Changes to a nanobody designed against a Streptomycetaceae helix-turn-helix DNA binding domain protein

The target, a helix-turn-helix DNA binding domain protein from Streptomycetaceae: MTDYAPSPQLAEALDTYTKAQQAADVAREKLRAAVAQDLKTYDVTADAIATHLPWSGETVRGIAREYDVPRKRKPTVKSIKPKKRTAGGGASG

The starting binder, a nanobody (VHH): QLQLVESGGGLVQAGGSMRLSCAASRNIVKLWMGWHRQAPGKQRELVAKIAYGYIEQADSVKGRFTISRDNTKNTVYLQMNSLKVEDTAVYYCAARDGRGDDLYWGQGTQVTVSS

A model of the two together, with the target as the first chain:
């Protein structure tokens, strides 16, 4: 046999496998979209929502960036009550 | 290492149509590709994205915009119909590996809708 073409069994199995991989990738994308929607809807942090997911808070923050999720709550601290902090070049003590 | 080049923007009357194209420097079959837009003084927003026949669209453009792709040309299109002045923005092509988190961006193309 000098010419090879995949058998019908191989072709069918490859098609099934390819479709399953694509379905999984689509499901992952739908989960990402649902995460983005919850971030828009609720006052929840990326780290908090990640405790319900197979993903880290950093992955959830990446989702938020892709979906342009606006920050829901801004710090209420204006110049009138600044939190004091030690500067990196400050002296000890 | 992915370059995205947008084309097709310009000036159009309200109610008109326009098609944007985004050509990628490599095969797009496994990429999530899409369009974001940023109007003056507004936050950037995702408009639509596509992979594997799966499409997401912003509610503000549903029924008016259609995203599509041609894998043989490594190109994604945004067909914009029934354009409104509010659609005026810089439109950016974006892509991400299907299982990655890093977005790649085009340079942007201006769409201006006049009344």
């Amino acid at each position: 046999m000098t010419d090879y073409a995949p058998s019908p069994q191989l072709a069918e199995a490859l098609d099934t496998y390819t479709k399953a991989q694509q379905a999984a990738d689509v499901a992952r994308e739908k989960l990402r979209a649902a995460v983005a929607q919850d971030l828009k809807t609720y006052d929840v942090t990326a780290d908090a929502i990640a405790t319900h997911l197979p993903w880290s808070g950093e992955t959830v923050r990446g989702i938020a960036r892709e979906y342009d999720v606006p920050r829901k709550r801004k710090p209420t601290v204006k110049s009138i009550k600044p939190k004091k902090r030690t500067a990196g070049g400050g002296a000890s003590g | 290492q992915l370059q995205l080049v947008e084309s097709g923007g310009g000036l159009v009357q309200a109610g008109g149509s326009m098609r944007l194209s985004c050509a990628a420097s490599r095969n797009i079959v496994k990429l999530w590709m899409g369009w974001h837009r940023q109007a003056p003084g507004k936050q950037r927003e995702l408009v639509a994205k596509i992979a594997y026949g799966y499409i997401e669209q912003a509610d503000s453009v549903k029924g008016r915009f259609t995203i599509s792709r041609d894998n043989t040309k490594n190109t994604v299109y945004l067909q914009m119909n029934s354009l409104k002045v509010e659609d005026t923005a810089v439109y950016y092509c974006a892509a991400r590996d299907g299982r990655g988190d890093d977005l790649y961006w085009g340079q942007g193309t201006q769409v201006t809708v006049s009344s």

The site is mostly helical and rich in charge. One stretch of the target supplies Gln21, Gln22, Asp25, Val26, Arg28, Glu29, Lys30, Arg32 and Ala33. Another supplies Arg65, Glu66 and Tyr67, followed by Asp68, Pro70 and Arg71 in a loop. Numbering is sequential along each chain and follows no antibody scheme. However plausible they look, all structures and binding effects here are computed, not measured.

The first mutant carries W32D in CDR1, where the binder's Trp32 lies against target Glu29 and hydrogen bonds to it. With W32D, the binder is predicted to hold the target far less avidly. No reliable bound arrangement emerges. The likely reason is that aspartate removes a broad ring and puts a negative charge beside a glutamate.

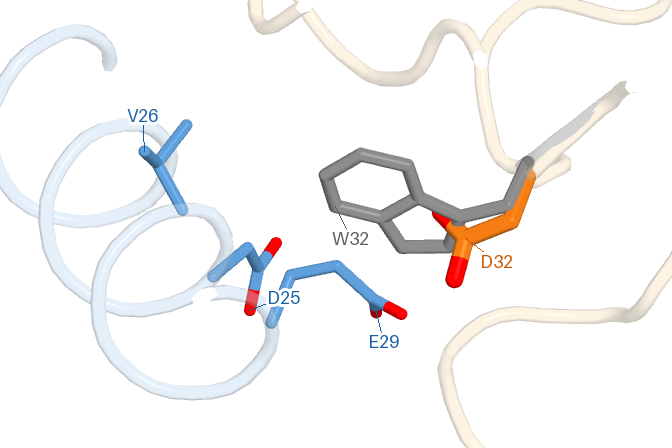
W32D laid onto the earlier pose near target Asp25, Val26 and Glu29, with the old side chain gray, the new one orange and target residues blue. These views use one predicted model apiece and draw its polar contacts as dashes; the text goes by what most predictions agree on, which may be fewer bonds.

Y54A changes the binder's Tyr54, a CDR2 residue resting on target Val26, Glu29 and Lys30. In this mutant, predicted recognition of the target is poorer than in the best design so far, still the starting one. The binder cannot be placed with confidence, probably because a methyl group cannot cover the surface that the ring does.

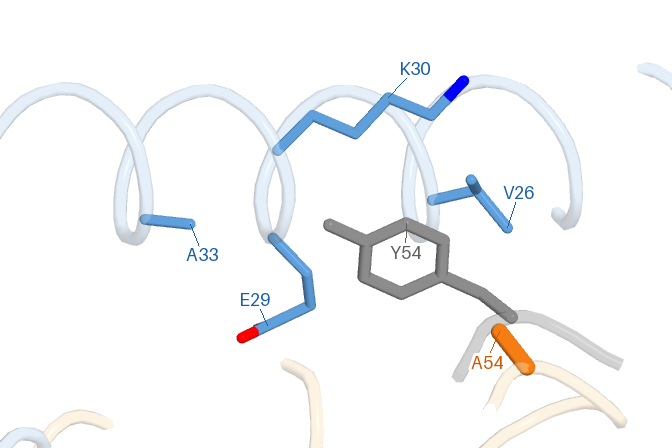
Y54A with target Val26, Glu29, Lys30 and Ala33.

R96Q and D101G come together in CDR3. The binder's Arg96 forms salt bridges with target Glu29 and Glu66 and presses against Glu66 and Arg32, close to the like charges of Arg28 and Arg32. Its Asp101 pairs with those same arginines. Under these changes, the interface is expected to become much weaker. The complex has no dependable geometry. Lost charge pairing is a plausible cause, though the cost cannot be divided between the changes.

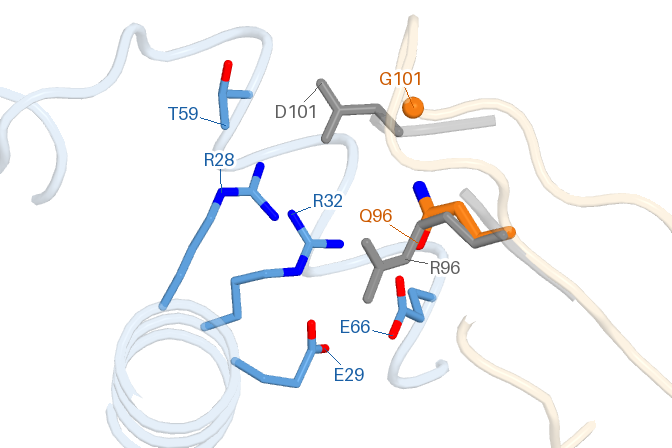
R96Q and D101G laid onto the earlier pose, with target Arg28, Glu29, Arg32, Thr59 and Glu66.

The next mutant combines Y52L and R96W. The binder's Tyr52, in CDR2, covers target Gln22, Asp25 and Val26, while Arg96 bridges target Glu29 and Glu66. Computed binding after these changes is much weaker, and the new contacts are unresolved. Tryptophan cannot form salt bridges and leucine offers less surface than tyrosine, so either could be responsible.

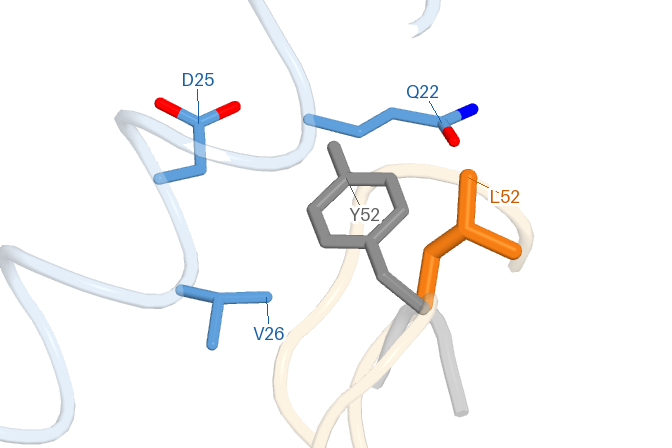
Y52L laid onto the earlier pose, with target Gln22, Asp25 and Val26.

K49M changes the binder's Lys49 in CDR2, which pairs with target Glu29 and Glu66, hydrogen bonds to Tyr67 and sits near the like charge of Arg32. With K49M, the predictions suggest that the binder grips the target less avidly. It finds no convincing placement. Methionine is about as long as lysine but neutral, which suggests that the charged tip matters between these glutamates.

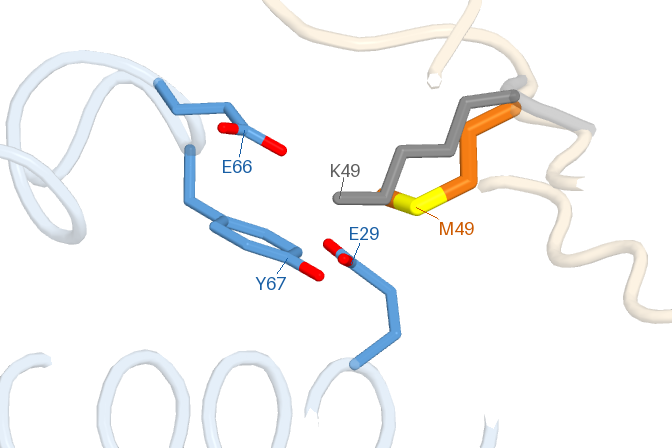
K49M laid onto the earlier pose, with target Glu29, Glu66 and Tyr67.

R99K exchanges one basic residue for another in CDR3, where the binder's Arg99 forms a salt bridge with target Asp25. In this mutant, modelled recognition is about equal to that of the best design so far, and the change is not kept. Lys99 preserves the salt bridge. The hydrogen bond from binder Trp32 to target Glu29 disappears, apparently at little cost.

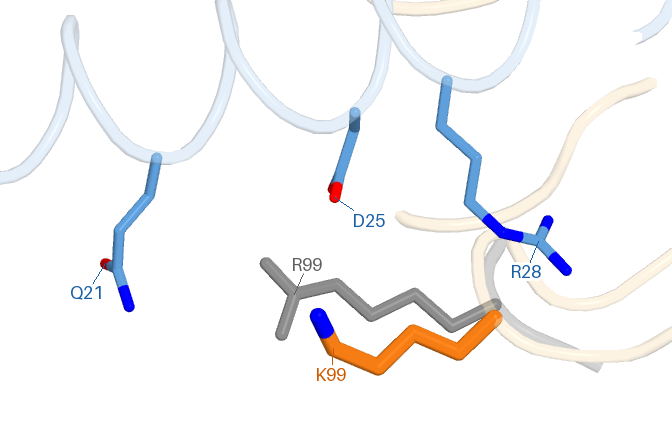
R99K with target Gln21, Asp25 and Arg28.

K49E is paired with L103V. The binder's Lys49 engages target Glu29, Glu66 and Tyr67, and its Leu103, in CDR3, leans on Glu66. Under these changes, the interface is predicted to become much weaker. No trustworthy bound structure results. An acid facing the target's glutamates probably repels them, although the shorter valine may contribute too.

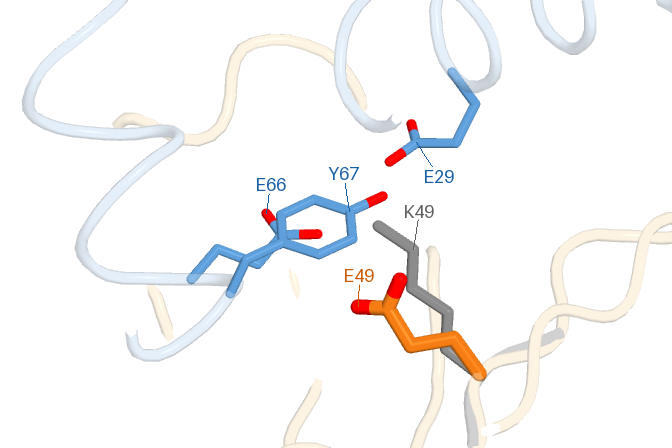
K49E laid onto the earlier pose, with target Glu29, Glu66 and Tyr67.

D101E and L103N alter the binder's Asp101, the partner of target Arg28 and Arg32, and Leu103, which touches target Glu66. Predicted binding after these changes is about the same, so the starting design stays. Glu101 trades the salt bridges for a hydrogen bond to target Thr59, and Asn103 makes no lasting contact. Binder Trp32 loses its hydrogen bond to target Glu29, and framework residues His36 and Arg44 lose their bonds to target Asp68. The contacts do not explain why these losses cost so little.

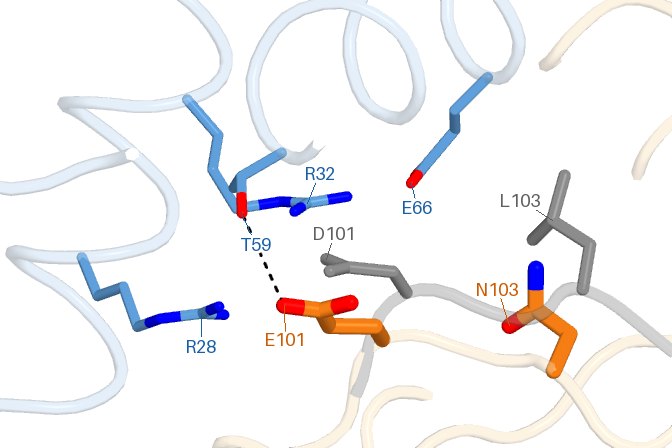
D101E and L103N with target Arg28, Arg32, Thr59 and Glu66.

W32L and R96N both affect binder residues that meet target Glu29, Trp32 with its ring and Arg96 with a charge that also reaches Glu66. With these changes, the binder is expected to bind far less avidly. Its position on the target is uncertain. Removing both ring and charge may leave Glu29 poorly matched, but neither effect is isolated.

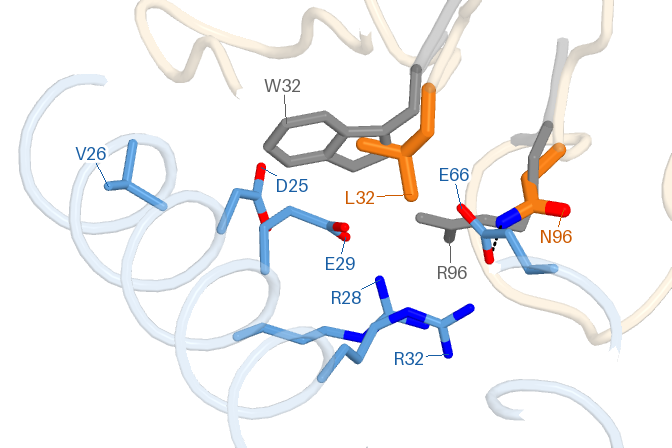
R96N and W32L with target Asp25, Val26, Arg28, Glu29, Arg32 and Glu66.

R99S puts a small neutral residue in place of the binder's Arg99, the salt bridge partner of target Asp25. In this mutant, computed recognition roughly matches the best design so far, and arginine stays. Ser99 only grazes target Arg28. Taken with R99K, this suggests that the salt bridge adds little, perhaps because water satisfies these charges nearly as well.

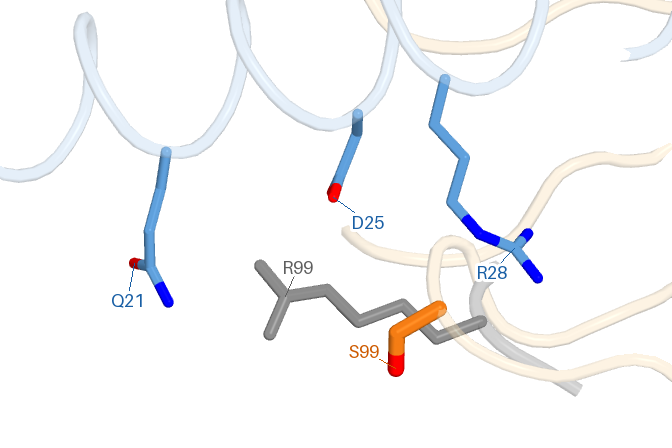
R99S with target Gln21, Asp25 and Arg28.

E56L and G98A fall in CDR2 and CDR3. The binder's Glu56 touches and hydrogen bonds to target Tyr67 while lying near the like charge of Glu29, and Gly98 makes a backbone hydrogen bond to target Arg28. Under these changes, the interface is predicted to become stronger, and this mutant becomes the best design so far.

Leu56 only brushes target Glu29 and Tyr67, while Ala98 keeps the backbone bond and adds packing against target Asp25. Binder Lys49 now rests on Tyr67 and is clear of Arg32, binder Arg99 lies against Asp25, and binder Arg44 hydrogen bonds to the backbone of target Arg65. The Trp32 hydrogen bond to target Glu29 is lost. Relief of repulsion near Glu29, the added methyl group, or both may account for the gain.

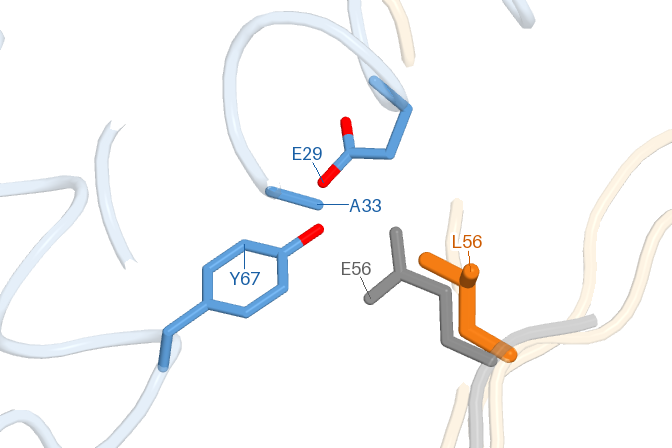
E56L with target Glu29, Ala33 and Tyr67.

Y52Q is made on this new background, where the binder's Tyr52 lies against target Gln22 and Asp25 and hydrogen bonds to Asp25. Modelled binding after Y52Q is much weaker. Gln52 touches only Gln22. Binder Lys49 and Ala98 lose their packing on target Glu29 and Asp25, respectively, and binder Gln43 loses a hydrogen bond to the backbone of target Asp68. The rigid ring may help seat the wider interface in a way that glutamine cannot.

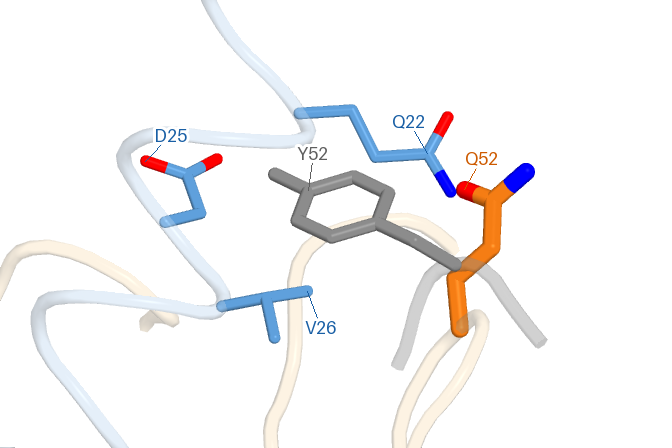
Y52Q with target Gln22, Asp25 and Val26.

Y52R and Y54L replace both CDR2 tyrosines, Tyr52 on target Gln22 and Asp25, and Tyr54 on target Val26 and Lys30. With these changes, the binder is predicted to bind less avidly. Arg52 touches and hydrogen bonds to Gln22 but does not pair with Asp25, and Leu54 reaches only Lys30. The binder's Gln43 hydrogen bond and the packing of Lys49 on target Glu29 again disappear. Reduced coverage of the helix is the likely cause, with each change's share unknown.

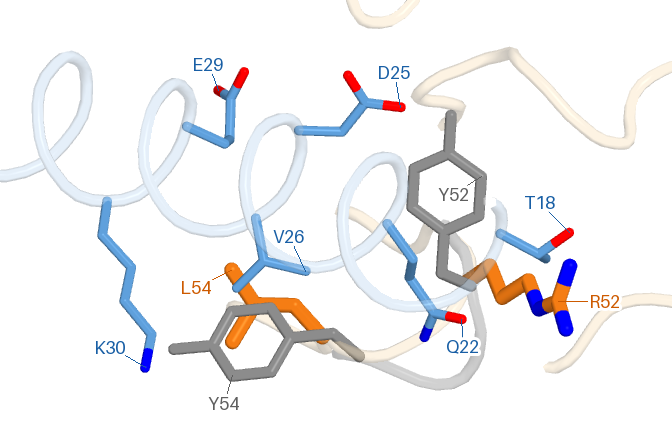
Y52R and Y54L with target Thr18, Gln22, Asp25, Val26, Glu29 and Lys30.

K30N and W32F lie in CDR1. The binder's own Lys30 has no stable contact with the target, and Trp32 rests on target Glu29. In this mutant, predicted recognition improves over the best design so far, and both changes are carried forward. Asn30 likewise makes no lasting contact, and Phe32 keeps the packing on Glu29. Binder Arg99 gains contact with target Gln21, while binder Gln43 loses its bond to the Asp68 backbone. A smaller ring seems sufficient, but the contacts do not clearly explain the gain or assign it to either change.

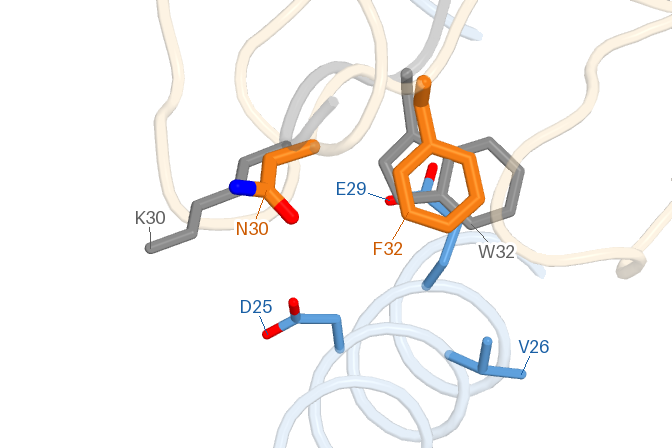
W32F and K30N with target Asp25, Val26 and Glu29.

F32N and R96V replace the binder's Phe32, which lies on target Glu29, and Arg96, which still bridges target Glu29 and Glu66. Under these changes, the interface is expected to become much weaker. No well-defined complex is obtained. As with W32L and R96N, the loss of the ring, the charge or both is the probable reason.

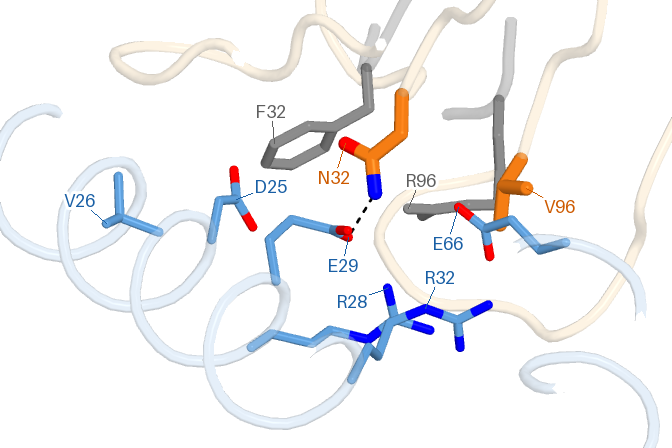
R96V and F32N laid onto the earlier pose, with target Asp25, Val26, Arg28, Glu29, Arg32 and Glu66.

Y54W changes the ring of the binder's Tyr54, which here covers target Val26, Glu29 and Lys30. Predicted binding after Y54W is stronger, and the change is kept. Trp54 covers the same residues, while binder Phe32 gains packing on target Asp25 and binder Leu56 on target Tyr67. The binder gives up the hydrogen bond from Lys49 to Tyr67 and the salt bridge from Asp101 to Arg32. A broader ring probably buries more of the valine and the hydrocarbon stems of its charged neighbours, which fits the poorer predictions for the mutants carrying alanine or leucine here.

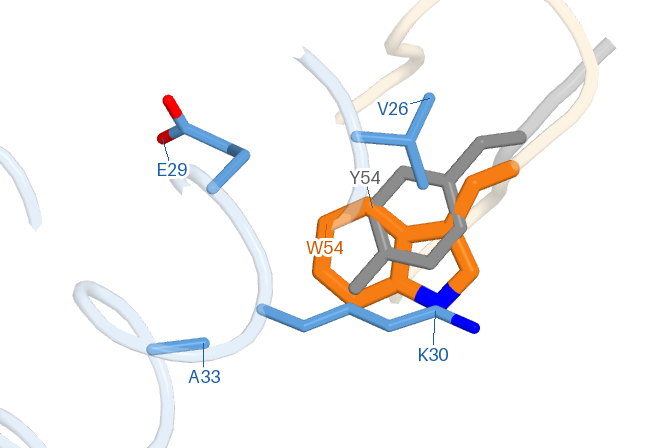
Y54W with target Val26, Glu29, Lys30 and Ala33.

The best design overall carries K30N, W32F, Y54W, E56L and G98A. It is predicted to bind far better than the starting design, with moderate confidence in the modelled interface.

Its sequence: QLQLVESGGGLVQAGGSMRLSCAASRNIVNLFMGWHRQAPGKQRELVAKIAYGWILQADSVKGRFTISRDNTKNTVYLQMNSLKVEDTAVYYCAARDARGDDLYWGQGTQVTVSS

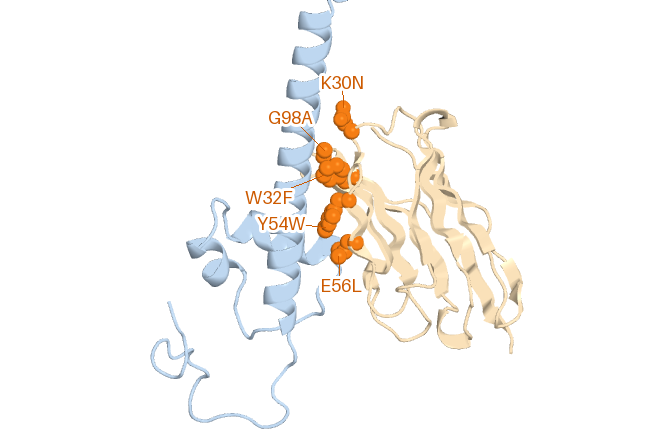
The final complex, with the target pale blue, the binder pale orange and the side chains that differ from the start shown as orange spheres.

Against this target, the predictions favor positive charge at binder positions 49 and 96, facing target Glu29 and Glu66. The case for Lys49 includes a lone change. Arg96 is only ever replaced alongside another residue, but every such mutant fares far worse. The predictions also favor aromatic rings along the helix from target Gln22 to Lys30: phenylalanine or tryptophan at binder position 32, tyrosine at 52 and preferably tryptophan at 54. Binder Leu56 and Ala98 are favored as a pair, as are Asn30 and Phe32.

Binder position 99 accepts lysine or serine, and positions 101 and 103 tolerate glutamate and asparagine together. Framework contacts with target Asp68 appear less essential. The things to avoid, by these predictions, are acidic side chains near target Glu29, loss of the positive charge at 49 or 96, and nonaromatic replacements at 32, 52 or 54.